# Minibinder mutations against a quercetin dioxygenase-like cupin family protein

The target was a quercetin dioxygenase-like cupin family protein.

Target sequence: MNHPAPSLSDYLPARIAGTAGIPWIPMSAQKSWKPLRFFADDRGFVELLRMEPGAVMPLHRHTGEIHAFNLAGQRQLCTGEIIGPGDYVYEPNGNRDWWKVVGDEPMTALVIVMGTVEFVGPGDVVRARASASTQLEAYRSYCAEHGLAVLDLVD

Starting binder sequence: DDIRLYLYRLGPNSLLVLFVEDGAYFPFEIVFDDDIDEEEIEELIEEIIDLIREFLREFDERREE

Predicted complex (target, then binder):
Amino acid sequence: MNHPAPSLSDYLPARIAGTAGIPWIPMSAQKSWKPLRFFADDRGFVELLRMEPGAVMPLHRHTGEIHAFNLAGQRQLCTGEIIGPGDYVYEPNGNRDWWKVVGDEPMTALVIVMGTVEFVGPGDVVRARASASTQLEAYRSYCAEHGLAVLDLVD
Amino acid sequence: DDIRLYLYRLGPNSLLVLFVEDGAYFPFEIVFDDDIDEEEIEELIEEIIDLIREFLREFDERREE
């Protein structure tokens, strides 16, 4: 007797889609992002990040881990490493970081942010947070103003 | 030229802020030390905008030294 096959009800469906229906949302003249997922309860979010040559990601701190995979262009971490296409960067929770785009090409990366991003000032005073909630509101507002459908990217 | 500021209360001491300027969308959450009511928020709007612009100067395109 063969083992019974699992039923289809034992599986959650995968979501497999291209990103053509998801806009690049500008946050500044030098930074744009494209949302891919928003995790429930502000557990984190996934995005494509694009930044222009010379752009700076200022000092920030993470409440959870970061997984980043560079797709195009180059960035230099505050510790000196040059991260280019094909490179994976892991940041543990609590990490404090800043970095900049180097070279003449825009930098694009896939970024998985667990938890929240804290922008800190002197004495590690938290000035602002970026979270799934804040990014989702920007996405919805952008779509409403540009006549775009809001895709179901929320877990 | 045009600046739009959307404020959404997330809790008694926190606001979700969406700052829209020149087609750019800058979202973040501000957490206050104490609870803040709607009247206090209205009185703080100019201070909130000033904090946003100070914060945005940390990004290269808006940096002033």

All structures and binding effects here came from computation rather than measurement.

## Tyr25→Phe

Tyr25, on the binder's third strand, lay against target Ile25, Ser141, Tyr142 and His146, hydrogen-bonded to Glu145 and paired backbones with Pro26. The phenylalanine variant was predicted to bind more weakly, so the starting design remained the baseline. The backbone pairing survived, but the Glu145 hydrogen bond and the contacts with target Ile25 and His146 disappeared. The hydroxyl had probably helped seat the bulky ring.

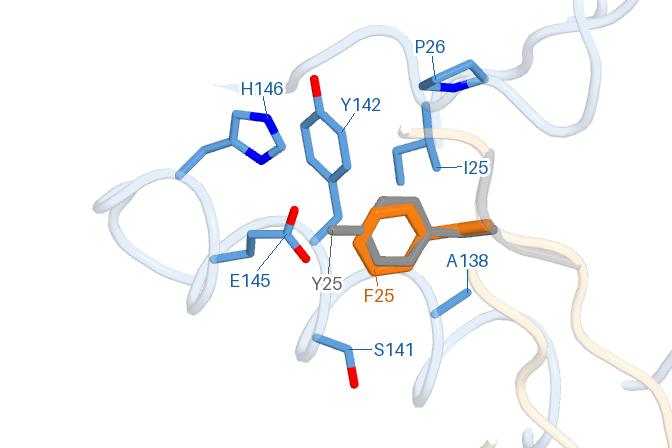
Tyr25→Phe near target Tyr142, Glu145 and His146, with the old side chain gray, the new one orange and target residues blue. Throughout, dashed lines are the polar contacts of just the one model drawn; only those that persist from model to model count as bonds in the text.

## Tyr8→Arg + Tyr25→Ile + Glu65→Gln

Binder Tyr8, on the first strand, hydrogen-bonded to target Glu137, Tyr25 sat between target Pro26 and Tyr142, and the terminal Glu65 had no stable partner. This variant was predicted to bind more tightly and became the baseline. Arg8 formed a salt bridge with Glu137, the new isoleucine kept the Pro26 and Tyr142 contacts, and binder Phe28 reached target Met27 and Phe119. Charge pairing and repacking may both have contributed, though no mutation was isolated.

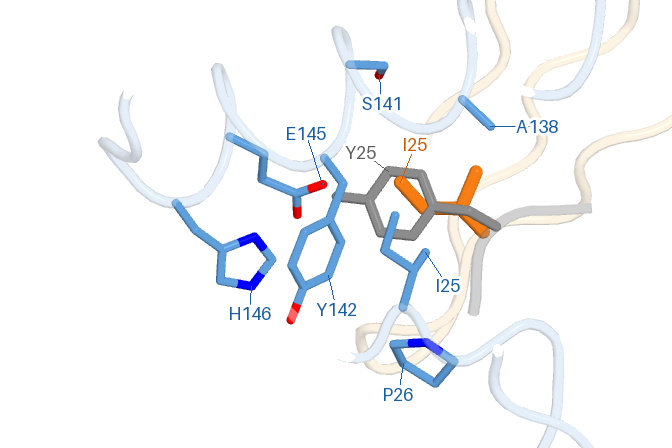
Tyr25→Ile with target Pro26, Tyr142 and Glu145.

## Arg4→Asn + Leu16→Lys + Leu18→Met

Arg4, on the binder's first strand, formed a salt bridge with target Glu145. On the second strand, Leu16 touched target Thr134 and Glu137, and Leu18 touched Glu137 and Ala138. The combination was predicted to be deleterious. Lys16 gained a salt bridge to Glu137 and Met18 reached target Ser141, but Asn4 had no lasting contact. Losing the Glu145 pairing may have outweighed those gains.

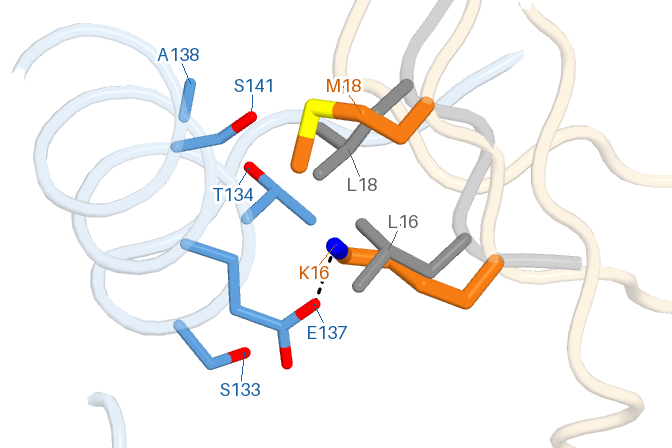
Leu16→Lys and Leu18→Met with target Thr134, Glu137 and Ser141.

## Ala24→Gln + Phe55→Tyr + Leu56→Asp

Ala24, on the binder's third strand, rested on target Pro26 and Met27. In the binder's helix, Phe55 met target Phe119, Arg127 and Ala128, while Leu56 met Met27. Together the mutations were expected to hurt. Gln24 hydrogen-bonded to the backbone of target Ala29, but Tyr55 kept only Phe119 and Asp56 let go of Met27. The more polar side chains probably suited this hydrophobic patch less well.

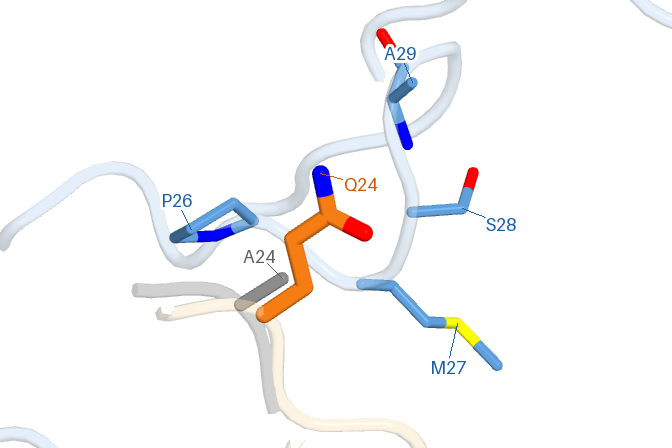
Ala24→Gln with target Pro26, Met27, Ser28 and Ala29.

## Ala24→Val + Glu29→Asp + Glu58→Gln

Binder Ala24 touched target Pro26 and Met27, and Glu29, on the same strand, held target Arg129 through a backbone hydrogen bond and a salt bridge. Glu58, in the binder's helix, touched target Pro58 and paired with Arg127. The variant was predicted to bind much more weakly. Val24 added target Ser28 and Asp29 retained the Arg129 interactions, whereas Gln58 only grazed target Val56 and Pro58. The lost Arg127 salt bridge was one plausible cause.

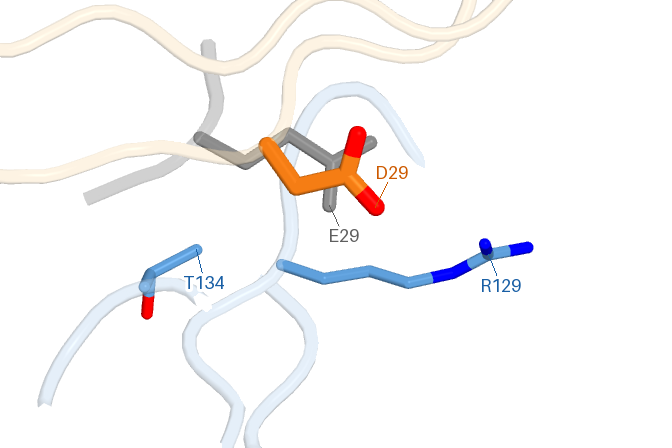
Glu29→Asp with target Arg129 and Thr134.

## Arg4→Asn + Ala24→Val + Glu29→Asp

In the baseline, binder Arg4 and Glu29 paired with target Glu145 and Arg129, respectively, and Ala24 lay on target Pro26 and Met27. This set was predicted to be strongly deleterious. Asn4 lost its salt bridge, while Val24 and Asp29 made the same contacts as in the previous variant. That shared pair may have shifted the strand unfavorably, since both variants lost the contacts of binder Phe28 with Arg129 and binder Leu56 with Met27.

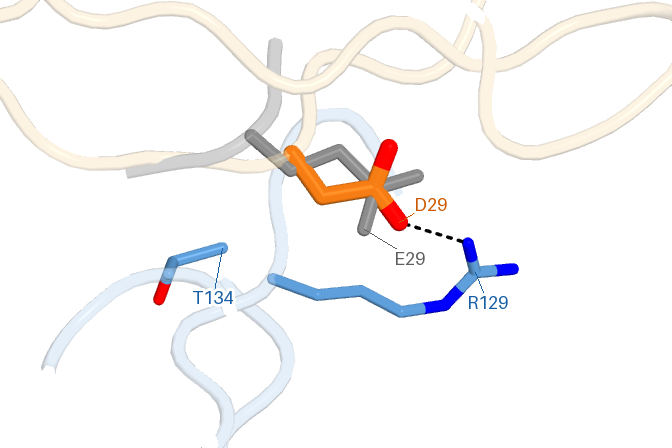
Glu29→Asp beside target Arg129 and Thr134.

## Arg4→Tyr + Val31→Leu + Phe59→Asp

Binder Arg4 paired with target Glu145, and third-strand Val31 lay along target Val126 and Arg127. Phe59, in the binder's helix, nestled among target Met27, Lys31, Met57, Pro58 and Phe119. Weaker binding was predicted for this variant. Tyr4 found no stable partner, and Leu31 kept a backbone bond to Arg127 but leaned on target Arg129. Asp59 gained a salt bridge to Lys31 while giving up most of the hydrophobic contacts, probably a poor exchange.

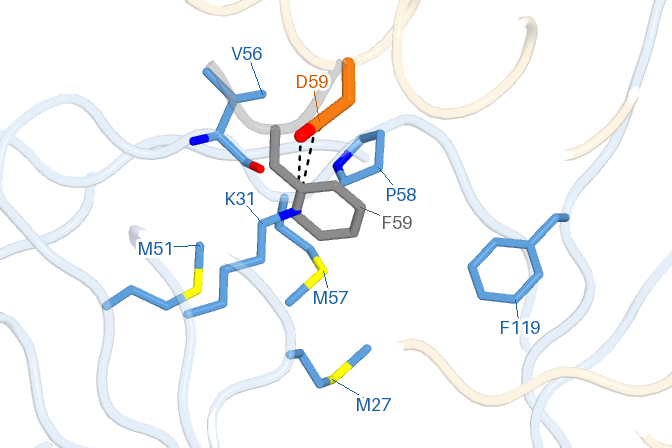
Phe59→Asp with target Met27, Lys31, Met57, Pro58 and Phe119.

## Glu29→Trp

Binder Glu29 engaged target Arg129 through both backbone and side chain. Tryptophan was expected to hurt greatly. The variant could not be placed reliably on the target, so its contacts were unknown. A large neutral ring would remove the charge pairing and might crowd the adjoining strands.

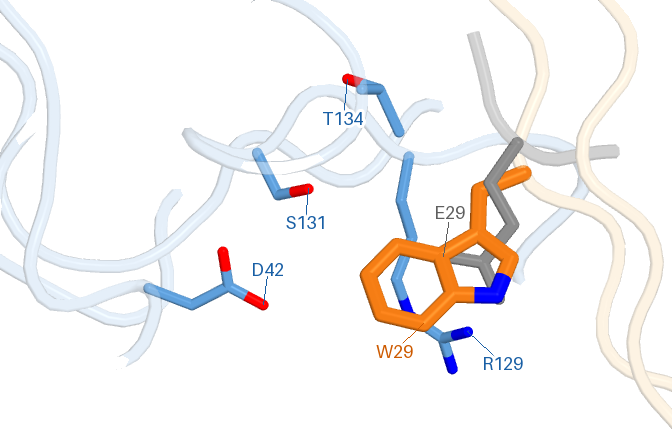
Glu29→Trp laid onto the baseline's pose, near target Asp42, Arg129 and Thr134.

## Arg8→Val

Binder Arg8 formed a salt bridge with target Glu137. With valine there, the design was predicted to bind far more weakly. No dependable model of the complex emerged, but a short, uncharged side chain presumably could not replace arginine's reach to the glutamate.

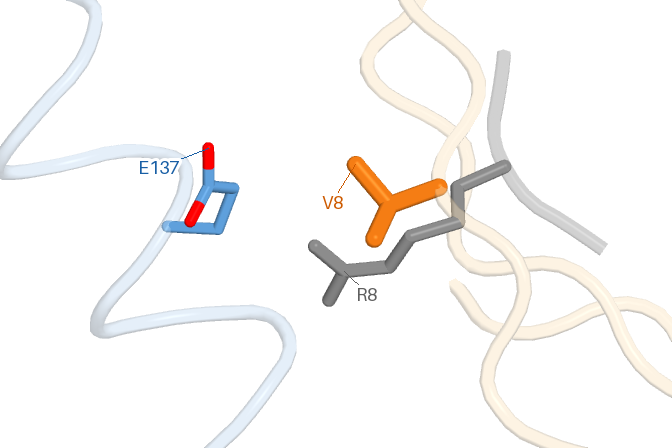
Arg8→Val with target Glu137.

## Phe59→Glu

Binder Phe59 occupied the target patch around Met27, Met57 and Phe119 and made a backbone hydrogen bond to Val56. Glutamate was predicted to be deleterious. Like aspartate, it paired with target Lys31 and touched Pro58 but lost the rest. This single mutation suggested that a salt bridge could not make up for burying the ring.

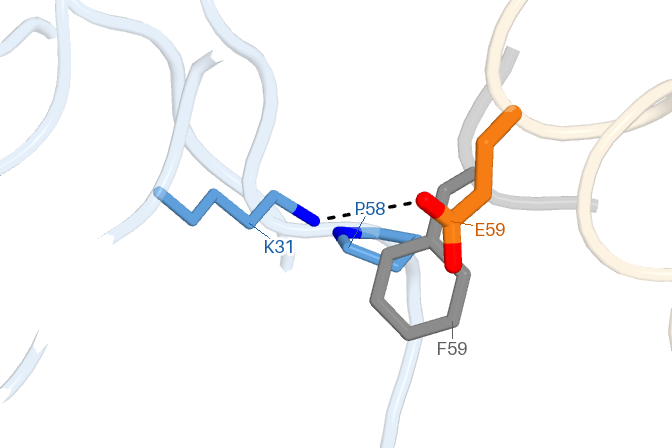
Phe59→Glu with target Lys31 and Pro58, the old binder laid onto the new pose.

## Arg4→Asn + Gly23→Arg + Phe59→Gln

Binder Arg4 paired with target Glu145, the loop residue Gly23 brushed target Pro26 and Tyr142, and Phe59 covered the patch around target Met57. The combination was expected to hurt severely. Its placement was too uncertain to read contacts from. A lost charge pair, a lost ring and a less flexible loop could each have played a part.

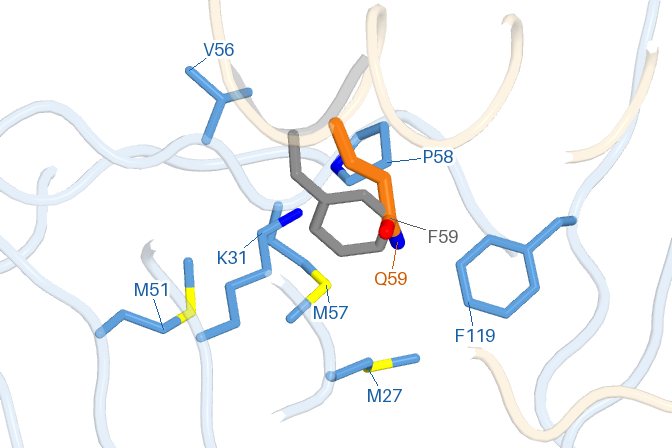
Phe59→Gln with target Met27, Met57, Pro58 and Phe119.

## Leu16→Val + Leu18→Ile + Phe28→His

The two binder leucines lay against the target helix around Glu137, while third-strand Phe28 touched target Met27, Phe119, Arg129 and Ala130. Much weaker binding was predicted. With no trustworthy bound structure, the cause stayed open. Histidine may have been too polar for its site, or the β-branched residues may have fitted the helix poorly.

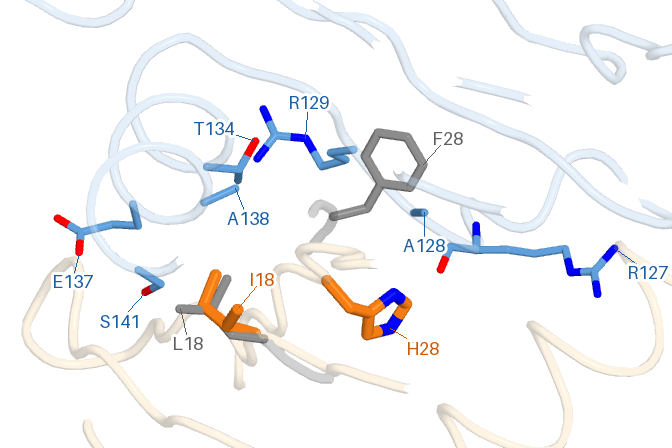
Phe28→His and Leu18→Ile with target Ala128, Arg129, Glu137 and Ala138.

## Pro27→Val

Pro27, within the binder's third strand, touched target Met27 and made a backbone hydrogen bond to Thr134. Valine was predicted to be beneficial, and this variant became the baseline. Val27 settled against target Thr134, Glu137 and Ala138, while binder Leu18 lost the latter two. Binder Phe28 gained target Ala128, and binder Glu61 paired backbones with target Gly54. Valine's preference for β-strands and its compact nonpolar shape probably suited this spot against the helix.

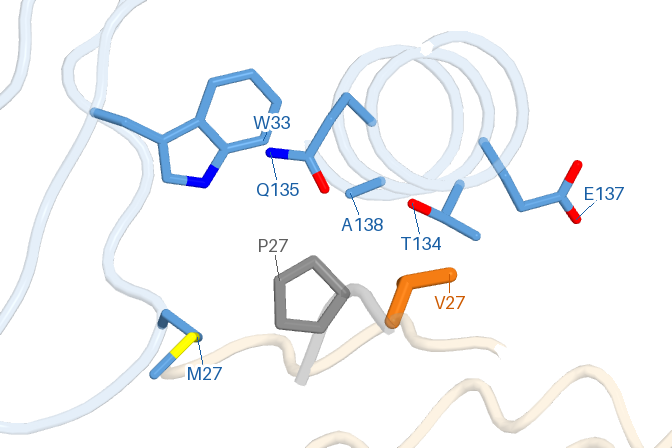
Pro27→Val with target Met27, Thr134, Glu137 and Ala138.

## Glu58→Ile

Binder Glu58 rested on target Pro58 and formed a salt bridge with Arg127. The isoleucine variant was predicted to bind much more weakly than the new baseline. It still touched Pro58, but the salt bridge vanished, as did binder Phe55's contact with Arg127 and the backbone bonds to target Val56 and Gly54. The charge likely helped anchor this end of the binder's helix, consistent with the earlier Gln58 variant.

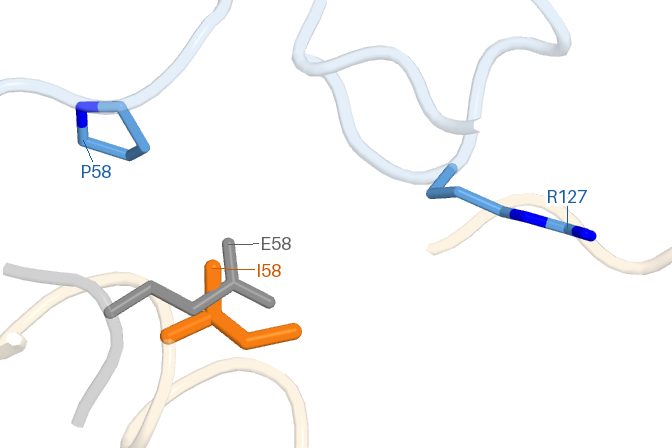
Glu58→Ile with target Pro58 and Arg127.

## Glu29→Tyr

Binder Glu29 still held target Arg129 by a salt bridge and a backbone bond. Tyrosine was predicted to be strongly deleterious. As with tryptophan, no reliable bound arrangement was found, suggesting that a neutral aromatic ring could not stand in for the carboxylate.

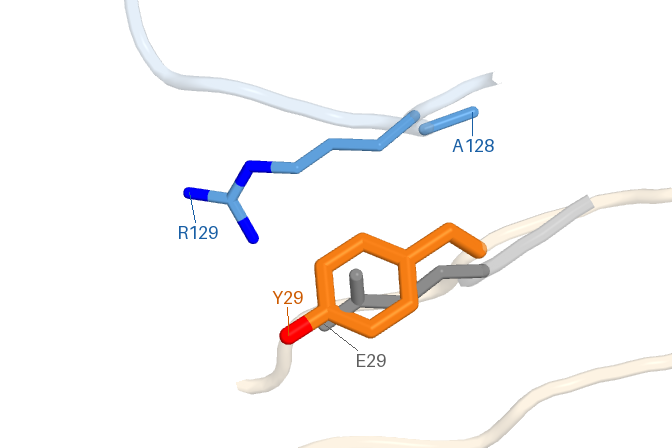
Glu29→Tyr laid onto the baseline's pose, beside target Ala128 and Arg129.

## Leu51→Phe

Leu51, in the binder's helix, had no persistent contact with the target. Phenylalanine was predicted to be neutral and was not carried forward. The ring only skimmed target Arg127, probably too lightly to matter.

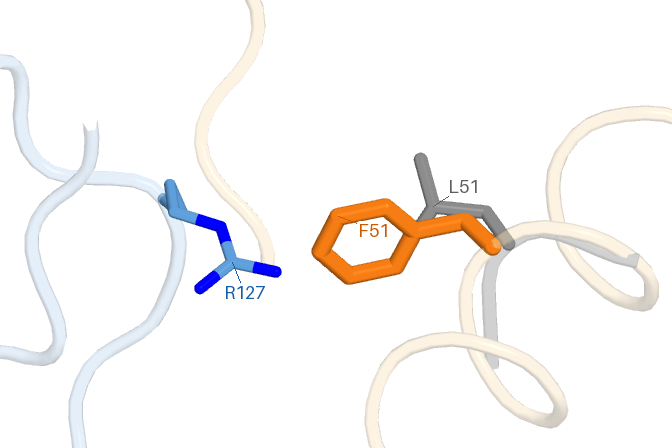
Leu51→Phe with target Arg127.

## Tyr8→Arg + Tyr25→Ile + Pro27→Val + Glu65→Gln

The best design carried these four mutations. It was predicted to bind much more tightly than the starting design, with a confidently modelled interface.

Final binder sequence: DDIRLYLRRLGPNSLLVLFVEDGAIFVFEIVFDDDIDEEEIEELIEEIIDLIREFLREFDERREQ

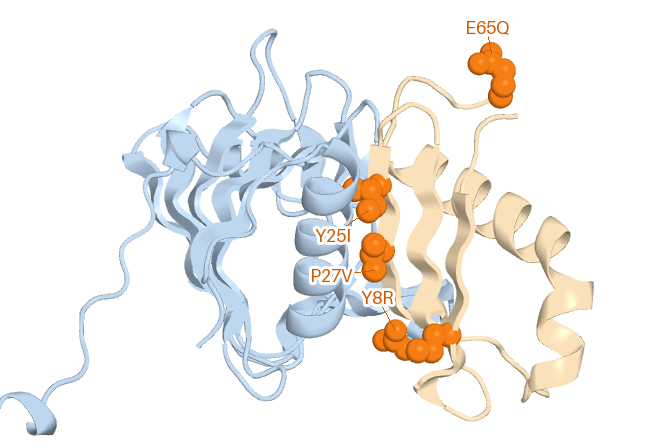
The final complex, with the target pale blue, the binder pale orange and the side chains that differ from the start as orange spheres.

The predictions favored a binder whose third strand paired backbones with the target, joining binder positions 25, 29 and 31 to target Pro26, Arg129 and Arg127. On that strand, valine was preferred to proline at 27, and isoleucine was accommodated at 25. Binder Phe28, Phe55 and Phe59 covered the hydrophobic target surface around Met27 and Phe119, with the clearest evidence for a nonpolar ring at 59.

They also favored glutamates at binder positions 29 and 58, facing target Arg129 and Arg127, and arginines at 4 and 8, near target Glu145 and Glu137. The case for the arginines was less direct: Arg4 was only changed alongside other residues, and Arg8's salt bridge was not among the final design's contacts. The changes to avoid, by these predictions, were aromatics at 29, uncharged residues at 58, acidic or polar residues at 59, valine at 8 and phenylalanine in place of tyrosine at 25.